Mutating a minibinder against a SWIM-type domain

The binder covers a surface made of several strands, their neighboring loops and a short helix on a SWIM-type domain-containing protein from Halobacteria. Acidic and basic side chains lie among the nonpolar ones there. All structures and binding outcomes here are predictions, with no experimental measurements behind them.

Target: MSSESIQPDVEPRTVRAATEHMTVIEEAPALFSVTTQSGSEYTVDLREGVCSCHDYRNREPEGGCKHLRRTRMEVGQVDVETLTAELERTASELEMSAEQLEQKAQNFNEEASSLEAAIDRLQEVAR

Starting binder, 91 residues: SELERLKEELKRFVERVLSGESRMSYEEVKREFMRILKKLMAAEGELEEEGEDEDADEADRVINKGVKAYMMQSYDPEKYREELRRLLREL

In silico complex, binder last:
Amino acid sequence: MSSESIQPDVEPRTVRAATEHMTVIEEAPALFSVTTQSGSEYTVDLREGVCSCHDYRNREPEGGCKHLRRTRMEVGQVDVETLTAELERTASELEMSAEQLEQKAQNFNEEASSLEAAIDRLQEVAR
Amino acid sequence: SELERLKEELKRFVERVLSGESRMSYEEVKREFMRILKKLMAAEGELEEEGEDEDADEADRVINKGVKAYMMQSYDPEKYREELRRLLREL
């Protein structure tokens, strides 16, 4: 049964904060610039817990946007054991999802092989 | 266009602050700055809804540079002025 998508149980903003290429530079005490891989620059104020990015301005997500989360990681404002446990859970969920996708791909390959075999049989009958 | 009108309003505000001829208090400057930035944010939202992606991206760039300068005001007055000059060059 593969009609439902496989959805890992992760907080995407924490994953993006931990894994995306971001350069965090302190511009003033508790005020940071965060430059992403695309070259976009955002401003994080750790005193107020805000960011200039579109996600923060429009959603104010609990726990912050990825830029806020990354900045907190860079300055050591995170509980390392809690973050490590969350990332380990996330890695395990992604590995499980990858295994399920590989099984689906295997099933498609088996179906294709069955069709090829059926074609061969039909061509033999037609002889 | 609304985006260009708001950029011009922001430009005149920044020029007034940098010239030192403004009679606004520190708090009045912060309030007026955020007022203009919020109008730009609303305009960005409308441009996104209309599918005007290039203009929406331009609005986003201006907003981000403006917010950086806005936030710097309470932290470092010389860097604040530098950020205002950088913002002005984008307008």
């Amino acid at each position: 049964m593969s009609s439902e998508s496989i959805q890992p149980d992760v907080e995407p903003r924490t994953v993006r904060a931990a894994t995306e290429h971001m350069t965090v530079i302190e511009e003033a005490p508790a005020l940071f610039s965060v430059t992403t891989q695309s070259g976009s620059e955002y401003t994080v104020d750790l005193r107020e817990g805000v960011c200039s990015c579109h996600d923060y301005r429009n959603r104010e997500p609990e726990g912050g946007c990825k830029h806020l989360r990354r900045t907190r990681m860079e300055v050591g404002q995170v509980d390392v054991e809690t973050l490590t446990a969350e990332l380990e859970r996330t890695a395990s969920e992604l590995e499980m999802s990858a295994e399920q996708l590989e099984q689906k791909a295997q099933n498609f390959n088996e179906e294709a092989s069955s069709l090829e075999a059926a074609i061969d049989r039909l061509q033999e009958v037609a002889r | 266009s609304e985006l260009e009108r708001l950029k011009e309003e922001l430009k005149r505000f920044v020029e007034r602050v940098l010239s030192g001829e403004s009679r606004m208090s520190y708090e009045e400057v912060k309030r007026e700055f955020m007022r203009i930035l919020k109008k730009l944010m609303a305009a960005e939202g409308e441009l996104e809804e209309e599918g005007e992606d290039e203009d929406a991206d331009e609005a986003d760039r201006v907003i981000n540079k403006g917010v950086k300068a806005y936030m710097m005001q309470s932290y470092d007055p010389e860097k604040y002025r530098e950020e205002l000059r950088r913002l002005l060059r984008e307008l």

The binder's helix 3 supplies most of the contacts, while helix 2 reaches the target's helical H54 and R57. Each mutant is compared with the parent, meaning the best design so far.

The first mutant combines E44R, K68F and Y75F. In the parent, E44 forms a salt bridge with target R57, K68 pairs with target E27 and E41 and touches T43, and Y75 rests on target A28, L31 and R47 while hydrogen bonding to D45. Predicted binding falls far behind the parent's, and no reliable pose emerges. Each mutation removes a polar interaction, but their effects cannot be separated.

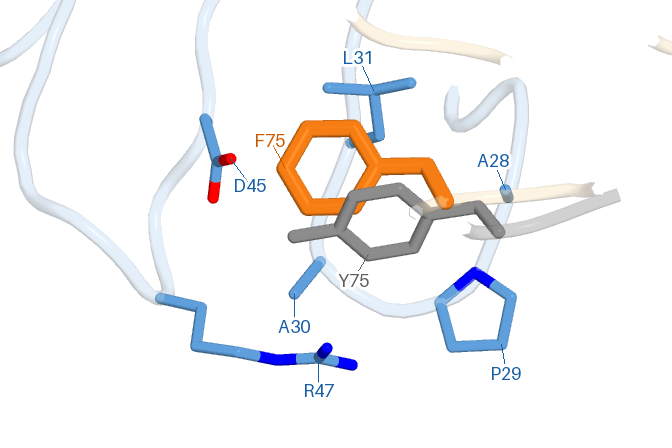
Y75F overlaid on the parent's pose near target A28, L31, D45 and R47, with the old side chain gray, the new one orange and target residues blue. Here and below, any dashes link polar atoms that lie close in one sampled model; some don't hold up in repeat predictions, and the text doesn't count them.

N64D replaces an amide that lies against target Y42 and hydrogen bonds to S52. In the model, it seems strongly unfavorable to binding, leaving the placement uncertain. The shape hardly changes, so the likely trouble is a negative charge against an aromatic ring and near target E41.

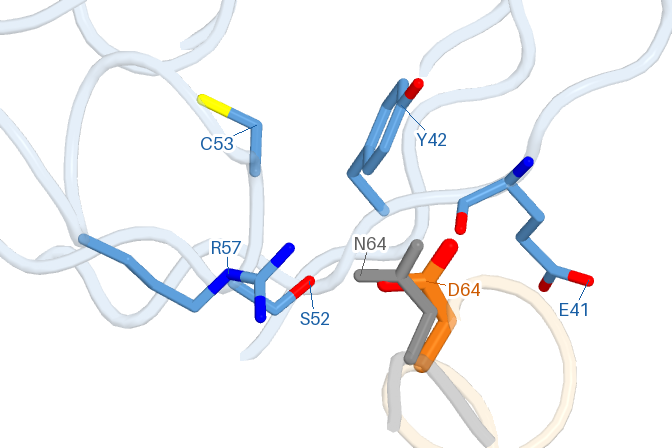
N64D with target E41, Y42, S52, C53 and R57.

E44K reverses the charge of the helix 2 glutamate that pairs with target R57. In silico, affinity declines steeply, with no dependable pose. Lysine presumably turns attraction to the arginine into repulsion.

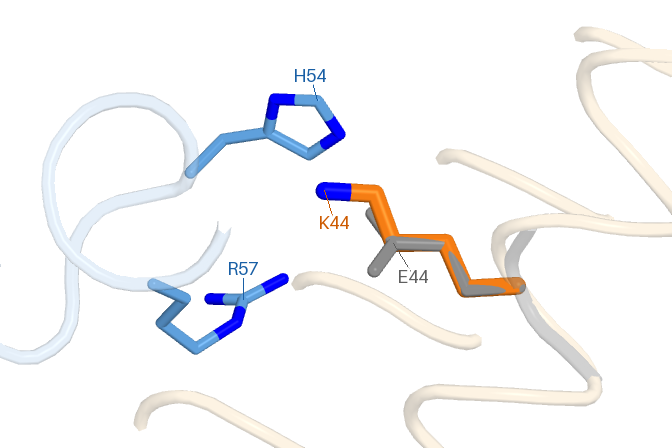
E44K overlaid on the parent's pose beside target H54 and R57.

K68E changes the lysine that crosses target T43 and pairs with E27 and E41. Swapping it in is expected to leave a much weaker binder, and the complex cannot be placed with confidence. A glutamate would probably be repelled by those same acids.

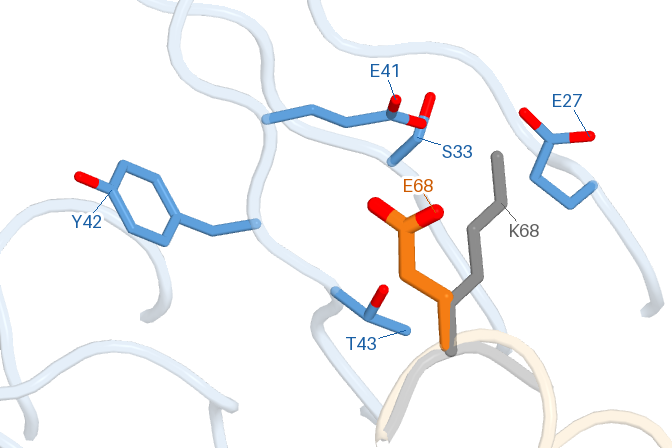
K68E overlaid on the parent's pose near target E27, E41 and T43.

M41I, V67P and Y75W come together. M41 leans on target R57, V67 on S52, and Y75 on A28, L31 and R47, with its hydroxyl bonded to D45. Computed binding trails the parent's by a wide margin, with no trustworthy pose. Proline inside helix 3 is a plausible culprit because it breaks backbone hydrogen bonding, but this mutant does not isolate it.

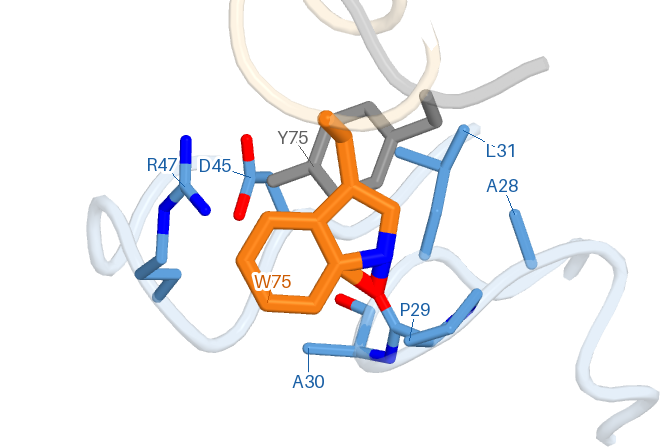
Y75W with target A28, P29, A30, L31, D45 and R47.

V67W enlarges the helix 3 valine that touches target S52. It is predicted to favor binding. The tryptophan keeps S52 and reaches target R57, while binder S74 gains a hydrogen bond to target R47. The broad ring likely covers surface that valine cannot reach and offers the arginine an aromatic face. This mutant becomes the parent.

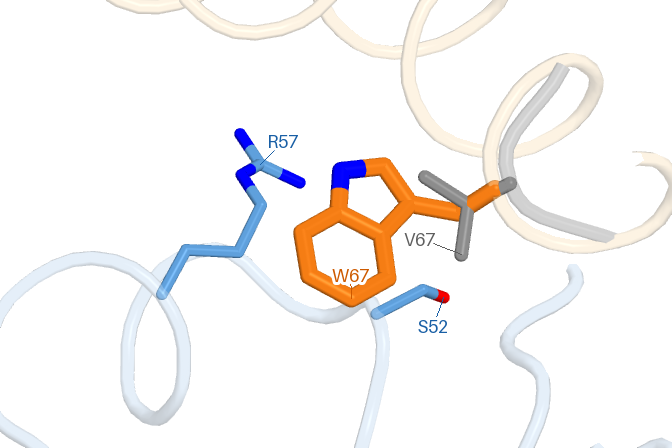
V67W with target S52 and R57.

N64I, Y75Q and K79N come together. N64 contacts target Y42 and S52. Y75 now touches target A28, P29, L31, D45 and R47, hydrogen bonding to the last two, and K79 bonds to the backbone of target E27. In silico, affinity improves over the parent's.

I64 keeps Y42 without the S52 bond, Q75 keeps L31 and the bonds to D45 and R47, and N79 makes no lasting contact. Binder W67 gains target Y56, and binder D76 gains target A28. Binder K68 loses its packing against target E27 and its bridge to E41, and binder M72 leaves target L31. The helix may be seated a little differently, but no single mutation can take the credit. All three carry forward.

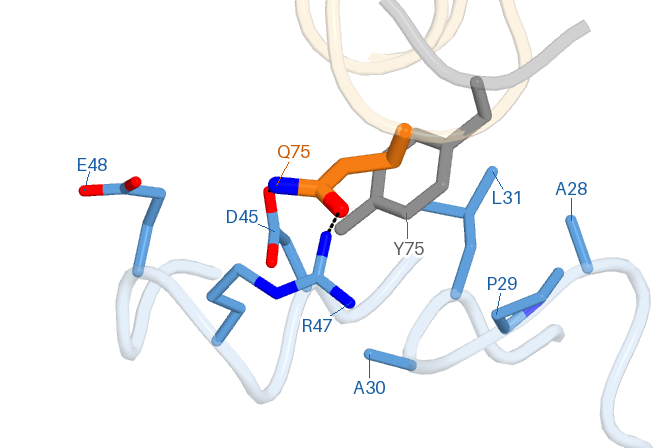
Y75Q with target A28, P29, L31, D45, R47 and E48.

Q75R replaces the glutamine that touches target L31 and hydrogen bonds to D45 and R47. The swap is expected to give a stronger binder. Arginine still lies against all three and forms salt bridges with target D45 and E48. Pairing with these acids apparently outweighs the nearby positive charge of target R47. R75 joins the parent.

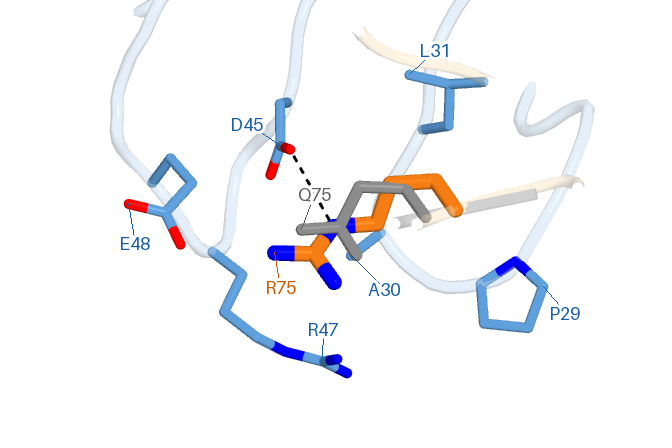
Q75R with target L31, D45, R47 and E48.

E82R reverses a charge on helix 4, where the glutamate has no persistent contact with the target. Modelled binding resembles the parent's. The arginine also stays clear of the target, which probably explains the indifference, although binder K68 picks up a salt bridge to target E27. The parent keeps E82.

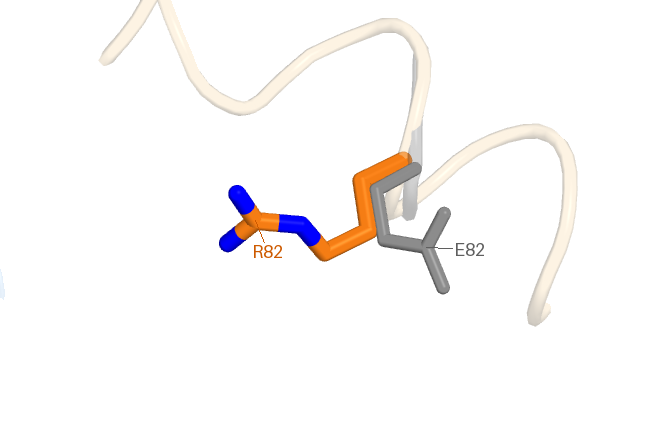
E82R, with no target residue close enough to be drawn.

E44K returns on the current parent, where E44 still pairs with target R57. It again seems highly unfavorable to predicted binding, and no convincing pose forms. The gains along helix 3 apparently cannot offset a positive charge facing R57.

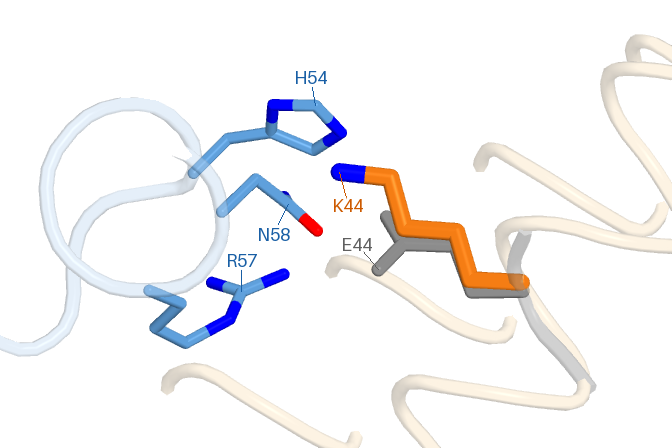
E44K overlaid on the parent's pose near target H54, R57 and N58.

R75I replaces the arginine that lies on target L31 and R47 and bridges D45 and E48. Computed affinity drops sharply, and the pose is unresolved. Isoleucine offers the acids no partner, and its branch close to the backbone may fit poorly.

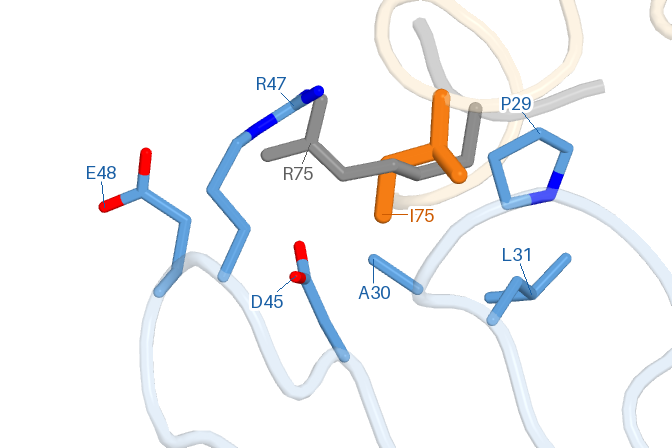
R75I with target L31, D45, R47 and E48.

R75S puts a small polar residue in place of that arginine and its bridges to target D45 and E48. The swap is predicted to leave a far weaker binder. Serine touches target L31 and hydrogen bonds to D45, but R47 and E48 are out of contact, and binder W67 loses target C51. A hydrogen bond seems a poor substitute for arginine's reach and charge.

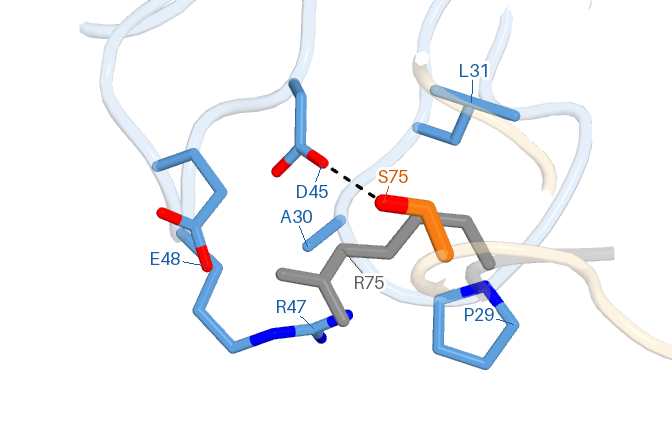
R75S with target L31, D45, R47 and E48.

M71Y changes the helix 3 methionine nestled among target L31, T43, V50, C51 and S52. Predicted binding trails the parent's. Tyrosine keeps V50 but otherwise trades that patch for target D45 and E48, and binder M41 loses target R57. The rigid ring probably cannot follow the surface as a flexible methionine does.

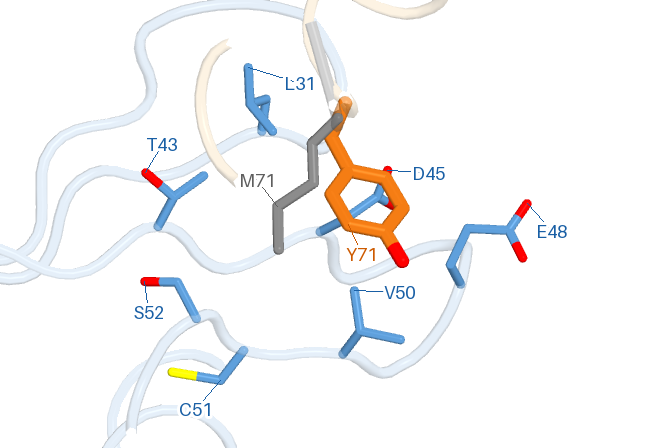
M71Y with target L31, T43, D45, E48, V50, C51 and S52.

M71A shortens the same methionine, which spans the target from L31 and T43 to V50, C51 and S52. In the model, it proves very unfavorable to binding. Alanine retains only L31. Binder W67, R75 and D76 lose packing against target Y56, D45 and A28, respectively. Binder K68 regains bridges to target E27 and E41, and binder M72 returns to L31, but these apparently cannot make up for the unfilled patch.

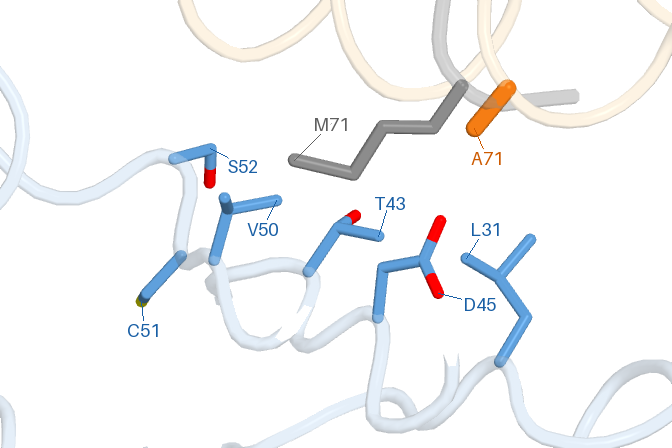
M71A with target L31, T43, V50, C51 and S52.

R75L substitutes leucine for the arginine that covers target L31 and R47 and pairs with D45 and E48. In silico, affinity declines, though less than with isoleucine or serine. Leucine packs against target A30, L31 and D45 without salt bridges. Its shape may preserve useful nonpolar contact, while the missing charge likely accounts for the shortfall.

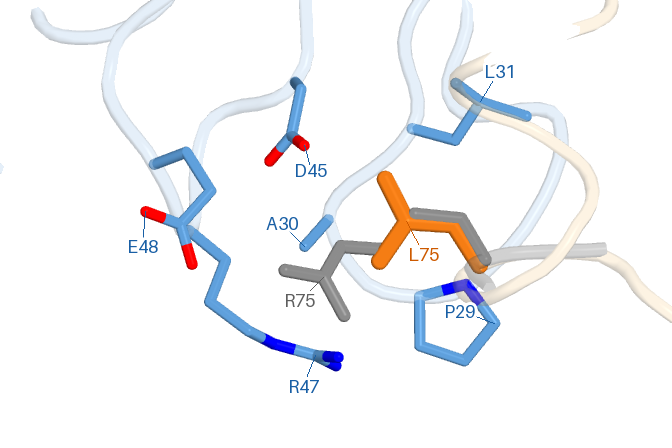
R75L with target A30, L31, D45, R47 and E48.

K68Q neutralizes a lysine whose only steady contact in this parent is target T43. The swap is expected to leave a much weaker binder, with no reliable pose. That contact alone does not explain so large a loss. Broader attraction to target E27 and E41 may matter, which would also fit K68E.

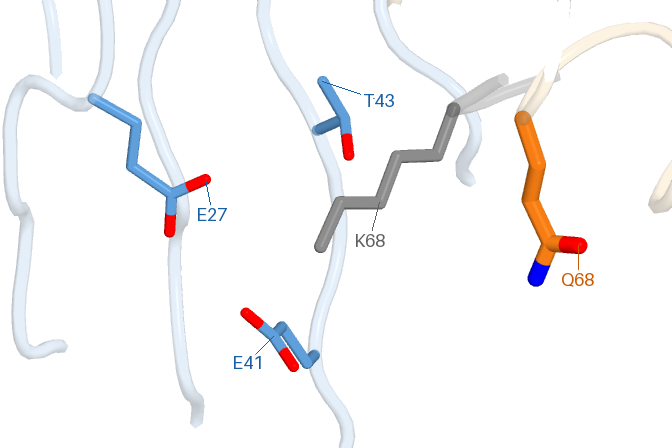
K68Q with target E27, E41 and T43.

The best design overall is the Q75R mutant, which differs from the start by N64I, V67W, Y75R and K79N. Its predicted binding is far better than the start's, and its interface is modelled with confidence.

Final binder: SELERLKEELKRFVERVLSGESRMSYEEVKREFMRILKKLMAAEGELEEEGEDEDADEADRVIIKGWKAYMMQSRDPENYREELRRLLREL

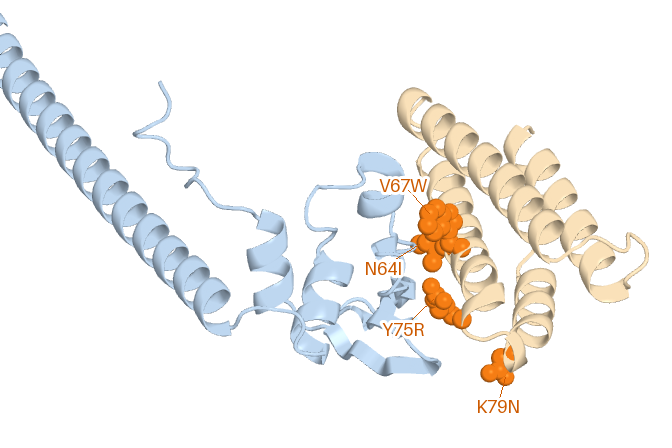
The final complex, with the target pale blue, the binder pale orange and the side chains that differ from the start as orange spheres.

The predictions favor a binder with a well-packed center on helix 3, flanked by complementary charges. The center wants a large aromatic at 67, where tryptophan covers target V50, C51, S52, Y56 and R57, and a flexible nonpolar residue at 71, where methionine outperforms tyrosine and alanine. Position 64 suits a neutral side chain against target Y42, though isoleucine is tested only in combination.

Around that center, the models prefer arginine at 75 for target D45 and E48, lysine at 68 near target E27 and E41, and glutamate at 44 for target R57. Binder M41, D60 and I63 also meet R57, and binder E48 bonds to target H54, but none is tested alone. The predictions argue against a positive charge at 44, a negative one at 64, glutamate or glutamine at 68, and short or purely nonpolar residues at 75. Position 82, away from the interface, accepts either charge.